Designing a minibinder against an MmcQ/YjbR family protein

The target was an MmcQ/YjbR family DNA-binding protein from Actinomycetes. Its site combined strand residues, including aromatics and lysines, with a largely polar loop. The binder was a helical, 81-residue miniprotein. All structures and outcomes here are model predictions, untested by experiment.

Target sequence: MDDAQLYEVAFTHALELPGAEERPFAPGWTAVRVAEKWFMVATERQGQQLINVKATPDDITALRQAYTSIQPGYHMNKTHWISITAGDDMSAQFVRELITDSYALIVAALPRAKRPYLSAPYLAN

Starting binder: SAEARRRAELRAEIVETYERIVEVAQQPQTPETDEEIQELSDEAMDLFAEFFSLTSPDQEDDLAFGEAMFAAYQEVMDAVQ

Folding the sequences together gives this model.
């Protein structure tokens, strides 16, 4: 997939998730959060689109080994964040799965009262 | 103004959070220090988002502060492994 497709797929999918809201984050950065916690943070690096999402430390190790288009979280805590870039090893379906997994990690860590109602049963580990 | 007062508070909180990240990053990497850095980084992201939301382009000193601190934050986050 290319940069334009990556950006469109990522933001369309993230904003469909229950309680997701897009916010300007900092100059040149846009982010999406749920219950005031960030699960996707986007920027450009040298004109290339870059989508940061959370993953477990074990999944990050496996993902970074398996996919050239998955890199350590650019300007993020590398133990908890990865960067998704455009590339032939990325599909729209896989990008959506990575974003959903990041959202699920955030929601699972929320106090029960703050969790989006419709997603709680689906976000249990 | 209330916004100017809040920006001043955010400047102090940004520096404090950044300095704590730097301090924890100098400790041996353990599951505990990694979680502390993650919590501090989540807090830093919230502080930057609020600070920039209250800072318009014509507030040159505040904008320069925010951009310099965000660049410093980016550098330390790329250094922590």
């Amino acid at each position: 997939m290319d940069d334009a497709q990556l950006y469109e797929v990522a933001f369309t999918h993230a904003l469909e998730l229950p309680g997701a809201e897009e916010r300007p984050f900092a100059p040149g950065w846009t982010a999406v959060r749920v219950a005031e916690k960030w699960f996707m943070v986007a920027t450009e690096r040298q004109g290339q689109q870059l989508i940061n999402v959370k993953a477990t430390p074990d999944d990050i190790t496996a993902l970074r080994q398996a996919y050239t288009s998955i890199q350590p979280g650019y300007h993020m805590n590398k133990t908890h964040w990865i960067s998704i870039t455009a590339g032939d090893d990325m599909s729209a379906q896989f990008v959506r799965e990575l974003i959903t997994d990041s959202y699920a990690l955030i929601v699972a860590a929320l106090p029960r009262a703050k969790r989006p109602y419709l997603s709680a049963p689906y976000l249990a580990n | 103004s209330a916004e100017a007062r809040r920006r001043a508070e955010l400047r102090a909180e940004i520096v404090e959070t950044y300095e704590r990240i730097v301090e924890v990053a100098q400790q041996p990497q353990t599951p505990e220090t990694d979680e502390e850095i993650q919590e501090l980084s989540d807090e830093a992201m919230d502080l930057f988002a609020e600070f920039f939301s209250l800072t318009s382009p014509d507030q040159e000193d505040d904008l320069a502060f925010g951009e310099a601190m965000f660049a410093a934050y980016q550098e330390v986050m790329d250094a922590v492994q």

Each candidate carried one binder mutation and was compared with the incumbent, the best design up to that point.

1. M77S shortened a helix 3 methionine that packed against target M76 and N77. Predicted binding dropped. The serine touched target H75 instead, and binder Q38 lost its hydrogen bond to target N77. A small polar group probably could not replace methionine's reach and nonpolar surface.

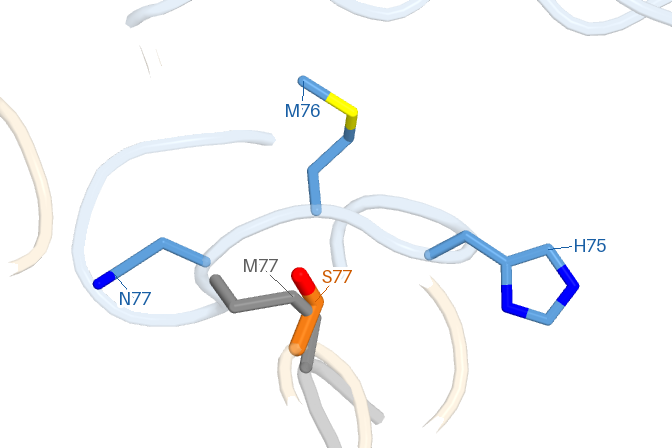
M77S with target H75, M76 and N77, showing the old side chain in gray, the new one in orange and target residues in blue. The close-ups each come from a single predicted structure, whose polar contacts are dashed; the discussion ignores those that don't recur across predictions.

2. D34L replaced a helix 2 aspartate that only grazed target N77 and T79. The sequence containing it was predicted to bind more loosely. Leucine grazed the same residues, so the contacts did not explain the loss, though this polar edge may offer little to a hydrophobic group.

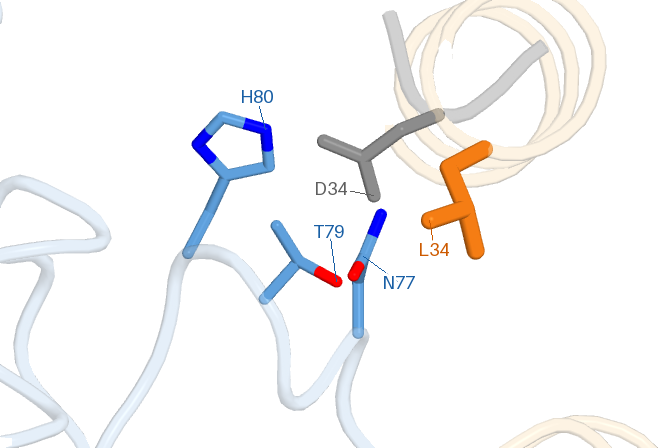
D34L with target N77, T79 and H80.

3. D78G removed a helix 3 aspartate that packed on target H75, hydrogen-bonded to its side chain and backbone, and formed a salt bridge with target K78. The mutation lowered predicted affinity. Glycine barely reached that lysine, and binder Q38 switched its hydrogen bond from target N77 to H80. Losing the carboxylate's network was the likely cost.

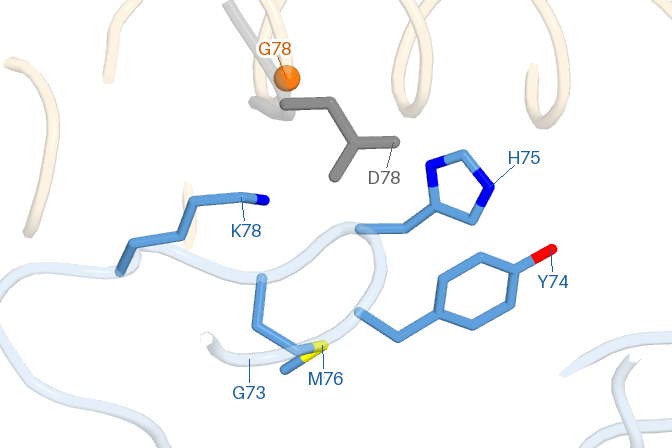
D78G with target G73, Y74, H75, M76 and K78.

4. D78S put serine in place of the same aspartate, the partner of target H75 and K78. Against the incumbent, this was predicted to be a far poorer binder. No reliable bound arrangement emerged, so its contacts could not be read. Both replacements suggested that the charge mattered, although why serine fared worse than glycine was unclear.

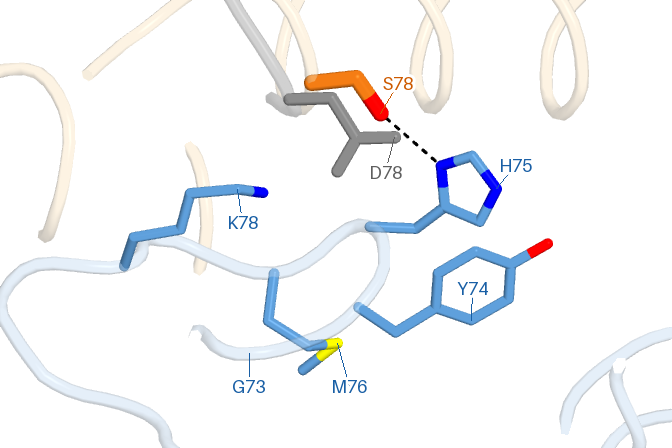
D78S with target G73, Y74, H75, M76 and K78.

5. F52M exchanged a helix 2 phenylalanine that rested on target A26 and P27. The modelled interface became weaker. Methionine moved onto target F25, which binder A49 no longer touched. Elsewhere, binder D34 gained a backbone hydrogen bond to target N77, and binder D42 a salt bridge with target K54. These apparently did not make up for a flat ring lying against alanine and proline.

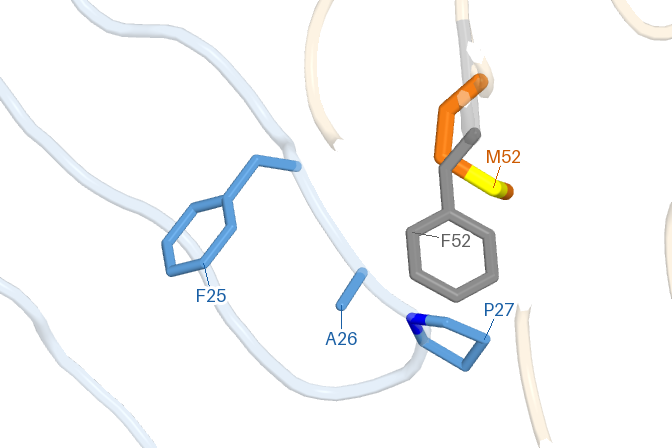
F52M with target F25, A26 and P27.

6. E35S trimmed a helix 2 glutamate that just brushed target H80. It was predicted to be roughly binding-neutral, and the incumbent stayed. Serine made no lasting contact, while binder D42 gained a salt bridge with target K54. The position seemed peripheral.

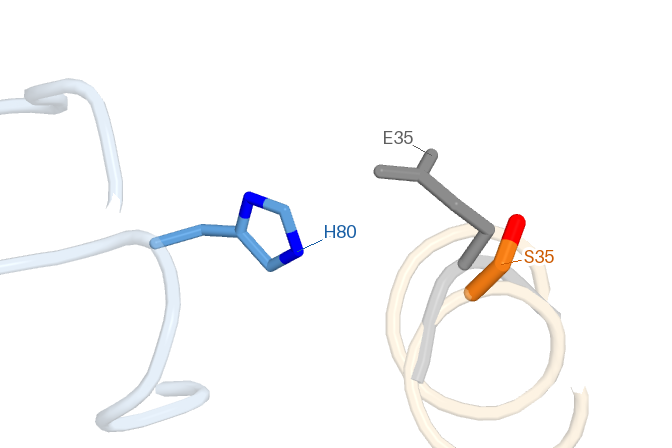
E35S with target H80.

7. Q38E charged a helix 2 glutamine that hydrogen-bonded to target N77 and packed on H80. Predicted binding rose, and the candidate became the incumbent. Glutamate kept those contacts and added a salt bridge with target K54 and a hydrogen bond to target W81. Binder D42 also paired with target K37. A similarly shaped side chain probably preserved the fit while complementing the nearby positive charge.

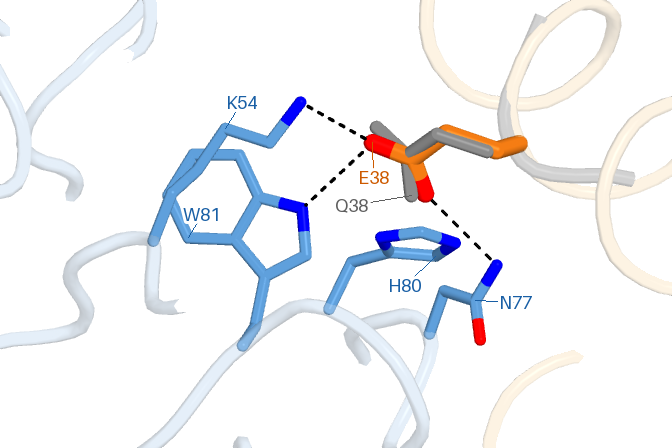
Q38E with target K54, N77, H80 and W81.

8. M45I introduced branching at a helix 2 methionine that packed against target F25, W38 and M76. This sequence was expected to bind more loosely. Isoleucine kept the aromatic contacts but missed M76. The links from binder E38 to target W81 and from binder D42 to target K37 also disappeared. The shorter side chain probably could not reach across the hydrophobic patch.

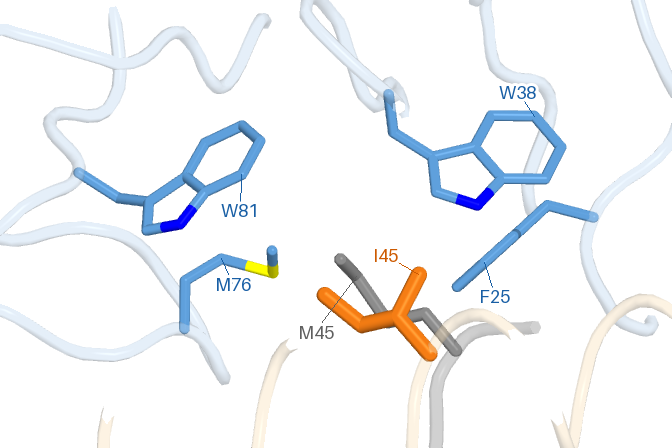
M45I with target F25, W38, M76 and W81.

9. D42E lengthened the helix 2 aspartate paired with target K37. It left predicted affinity about unchanged and was not kept. Glutamate bridged to both target K37 and K54. The added pairing may have been worth little because binder E38 already engaged K54.

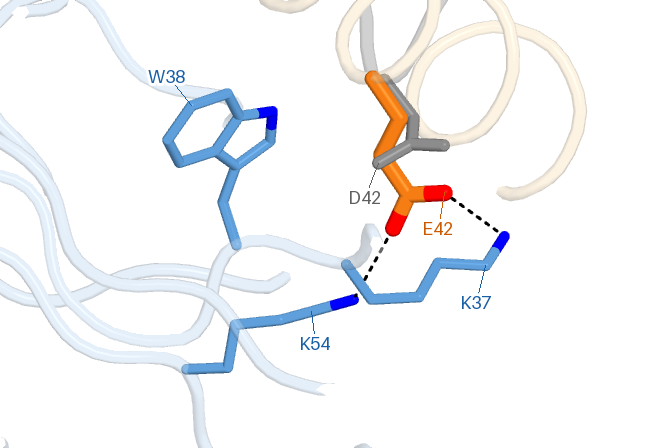
D42E with target K37, W38 and K54.

10. A49P placed proline at a helix 2 alanine that touched target F25 and W38. The result was predicted to be a better binder and became the incumbent, retaining Q38E. Proline packed on the same rings. Binder M45 gained packing on target W81 and a backbone hydrogen bond to target W38. Binder D46 traded its hydrogen bond to that tryptophan for a salt bridge with target K37, and binder E38 lost its bond to target W81. Proline usually disrupts helices, but here it may have freed the backbone carbonyl of M45, one turn earlier, to bond with the target.

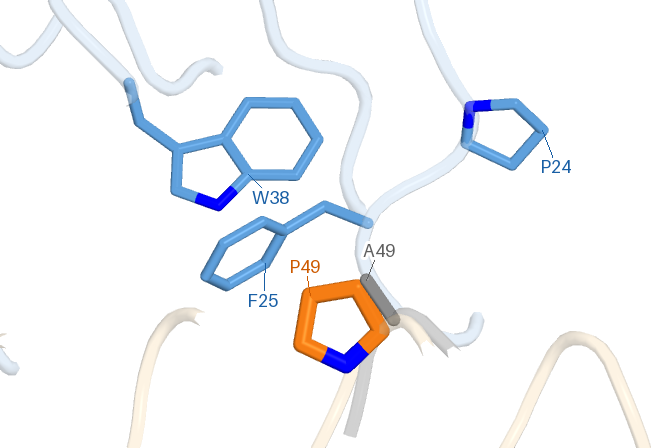
A49P with target P24, F25 and W38.

11. M45W enlarged the methionine, which now packed on target F25, W38, M76 and W81 and bonded to W38 through its backbone. The modelled interface became much weaker. Tryptophan kept these contacts except the one with target W81, and binder Q81 lost a hydrogen bond to target T79. The rigid double ring was probably too bulky to settle in.

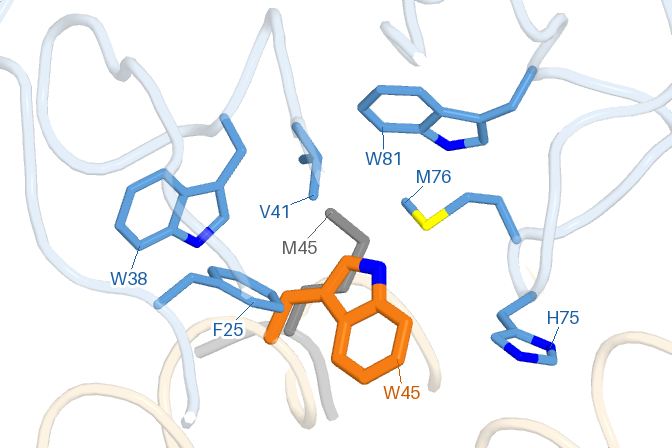
M45W with target F25, W38, V41, H75, M76 and W81.

12. F48N replaced a helix 2 phenylalanine that scarcely touched target F25. It was predicted to hinder binding severely. Asparagine made no steady contact with the target. So small an interface change hardly explained the result; the phenylalanine may instead have supported the binder's own core.

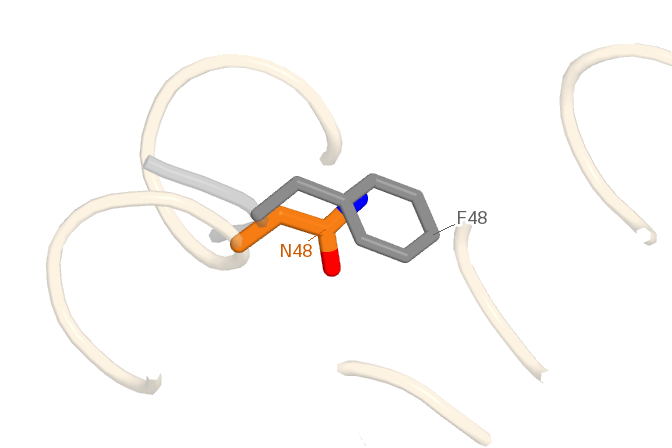
F48N, with no target residue near enough to be drawn.

13. F52Y added a hydroxyl to the ring lying on target A26 and P27. Predicted binding dropped. Tyrosine kept the same partners, leaving no obvious explanation in the contacts. Its hydroxyl may have been partly shielded from water without finding a hydrogen bond.

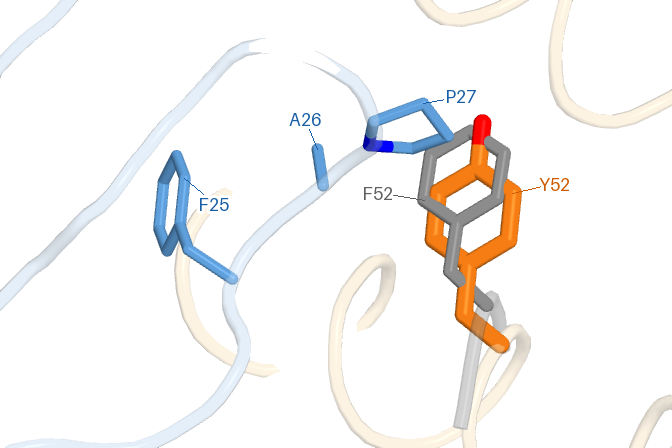
F52Y with target F25, A26 and P27.

14. M45F put a single ring in place of the methionine nestled against target F25, W38, M76 and W81. This sequence was predicted to bind more loosely. All those contacts survived, as did the backbone hydrogen bond. Any penalty presumably lay in finer fit, with a rigid ring adapting less well than a flexible chain.

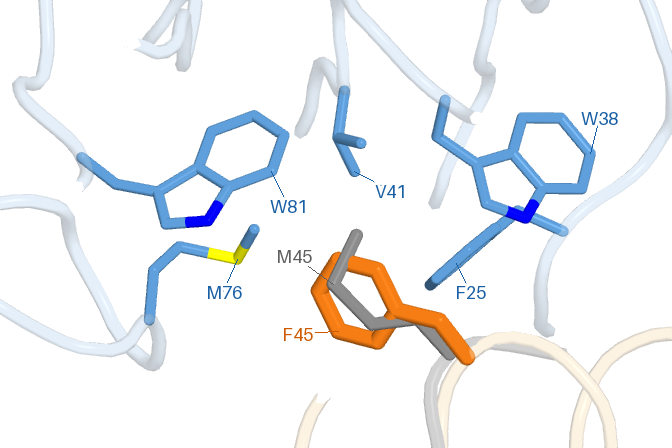
M45F with target F25, W38, V41, M76 and W81.

15. M45I revisited the methionine in that same patch, this time with P49 present in the binder. It sharply lowered predicted affinity. Isoleucine packed only on target F25, though the backbone bond to target W38 remained. Binder E38 exchanged its bonds with target K54 and N77 for one with H80, binder M77 left target N77, and binder E67 met target P27. Poor filling of the patch seemed to unsettle its polar neighbours.

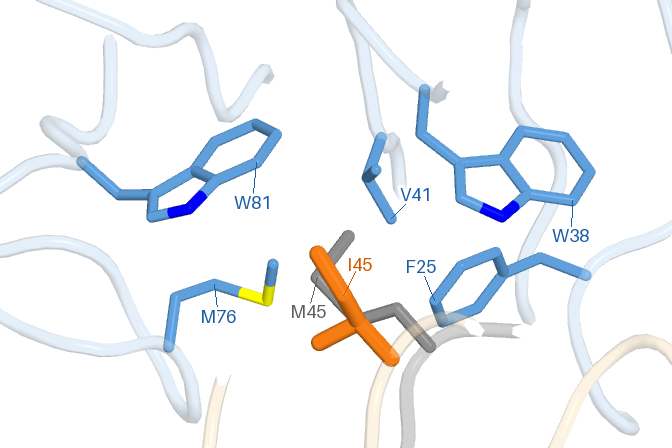
M45I with target F25, W38, V41, M76 and W81.

16. Q74G removed a helix 3 glutamine side chain that packed on target H75. This was predicted to make a better binder, and it joined Q38E/A49P in the incumbent. Glycine hydrogen-bonded to H75 through its backbone, binder M77 gained packing on that histidine, and binder E67 packed on target P27. Clearing the side chain probably let the helix sit closer.

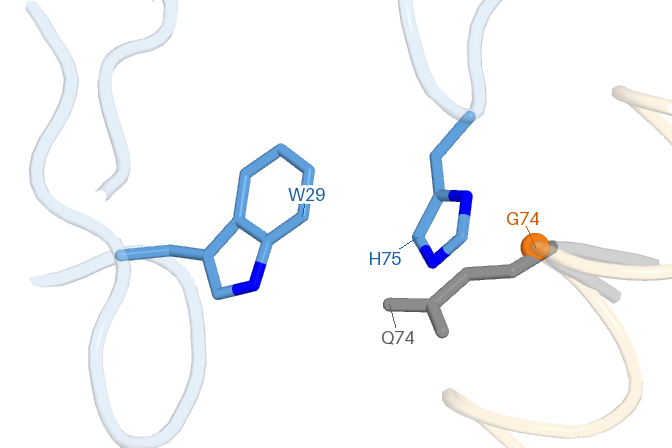
Q74G with target W29 and H75.

17. G74E restored a long side chain at the glycine whose backbone bonded to target H75. The modelled interface became much weaker. Glutamate hydrogen-bonded to target W29 and packed on H75, but the backbone bond vanished, as did the new packing by binder E67 and M77. Like glutamine, it probably held the helix away, perhaps with an added cost for burying charge.

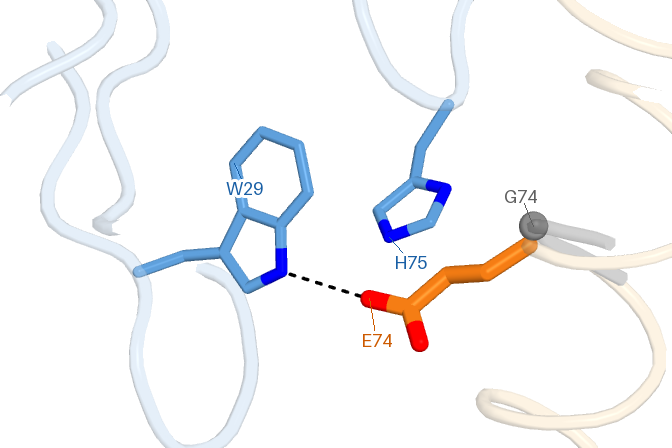
G74E with target W29 and H75.

The best design was Q38E/A49P/Q74G. It had a confidently modelled interface and was predicted to bind far better than the starting binder.

Final binder: SAEARRRAELRAEIVETYERIVEVAQQPQTPETDEEIEELSDEAMDLFPEFFSLTSPDQEDDLAFGEAMFAAYGEVMDAVQ

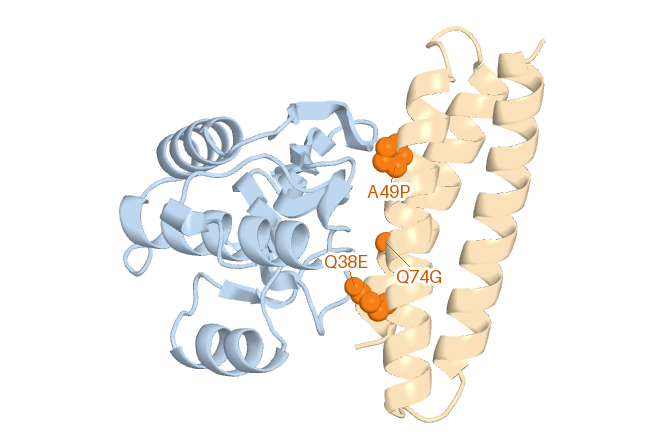
The final complex, with the target in pale blue, the binder in pale orange and side chains that differ from the start as orange spheres.

The predictions favored a closely fitted hydrophobic center bordered by acidic residues. On the binder, position 45 preferred flexible, unbranched methionine against target F25, W38, M76 and W81, with proline at 49 alongside. Phenylalanine suited position 52 over target A26 and P27, and position 48, probably for internal support. Binder F70 covered target F25, A26 and W29 but was never varied. At the target's polar loop, the binder did best with glycine at 74, methionine at 77 and aspartate at 78. Glutamate at binder position 38 complemented target K54, while binder D42 and D46 paired with target K37.

The predictions argued against branched or aromatic residues at binder position 45, long side chains at 74, leucine at 34, methionine or tyrosine at 52, and shrinking 48, 77 or 78. An added hydrogen bond or salt bridge did not guarantee a predicted gain, especially when existing packing was lost.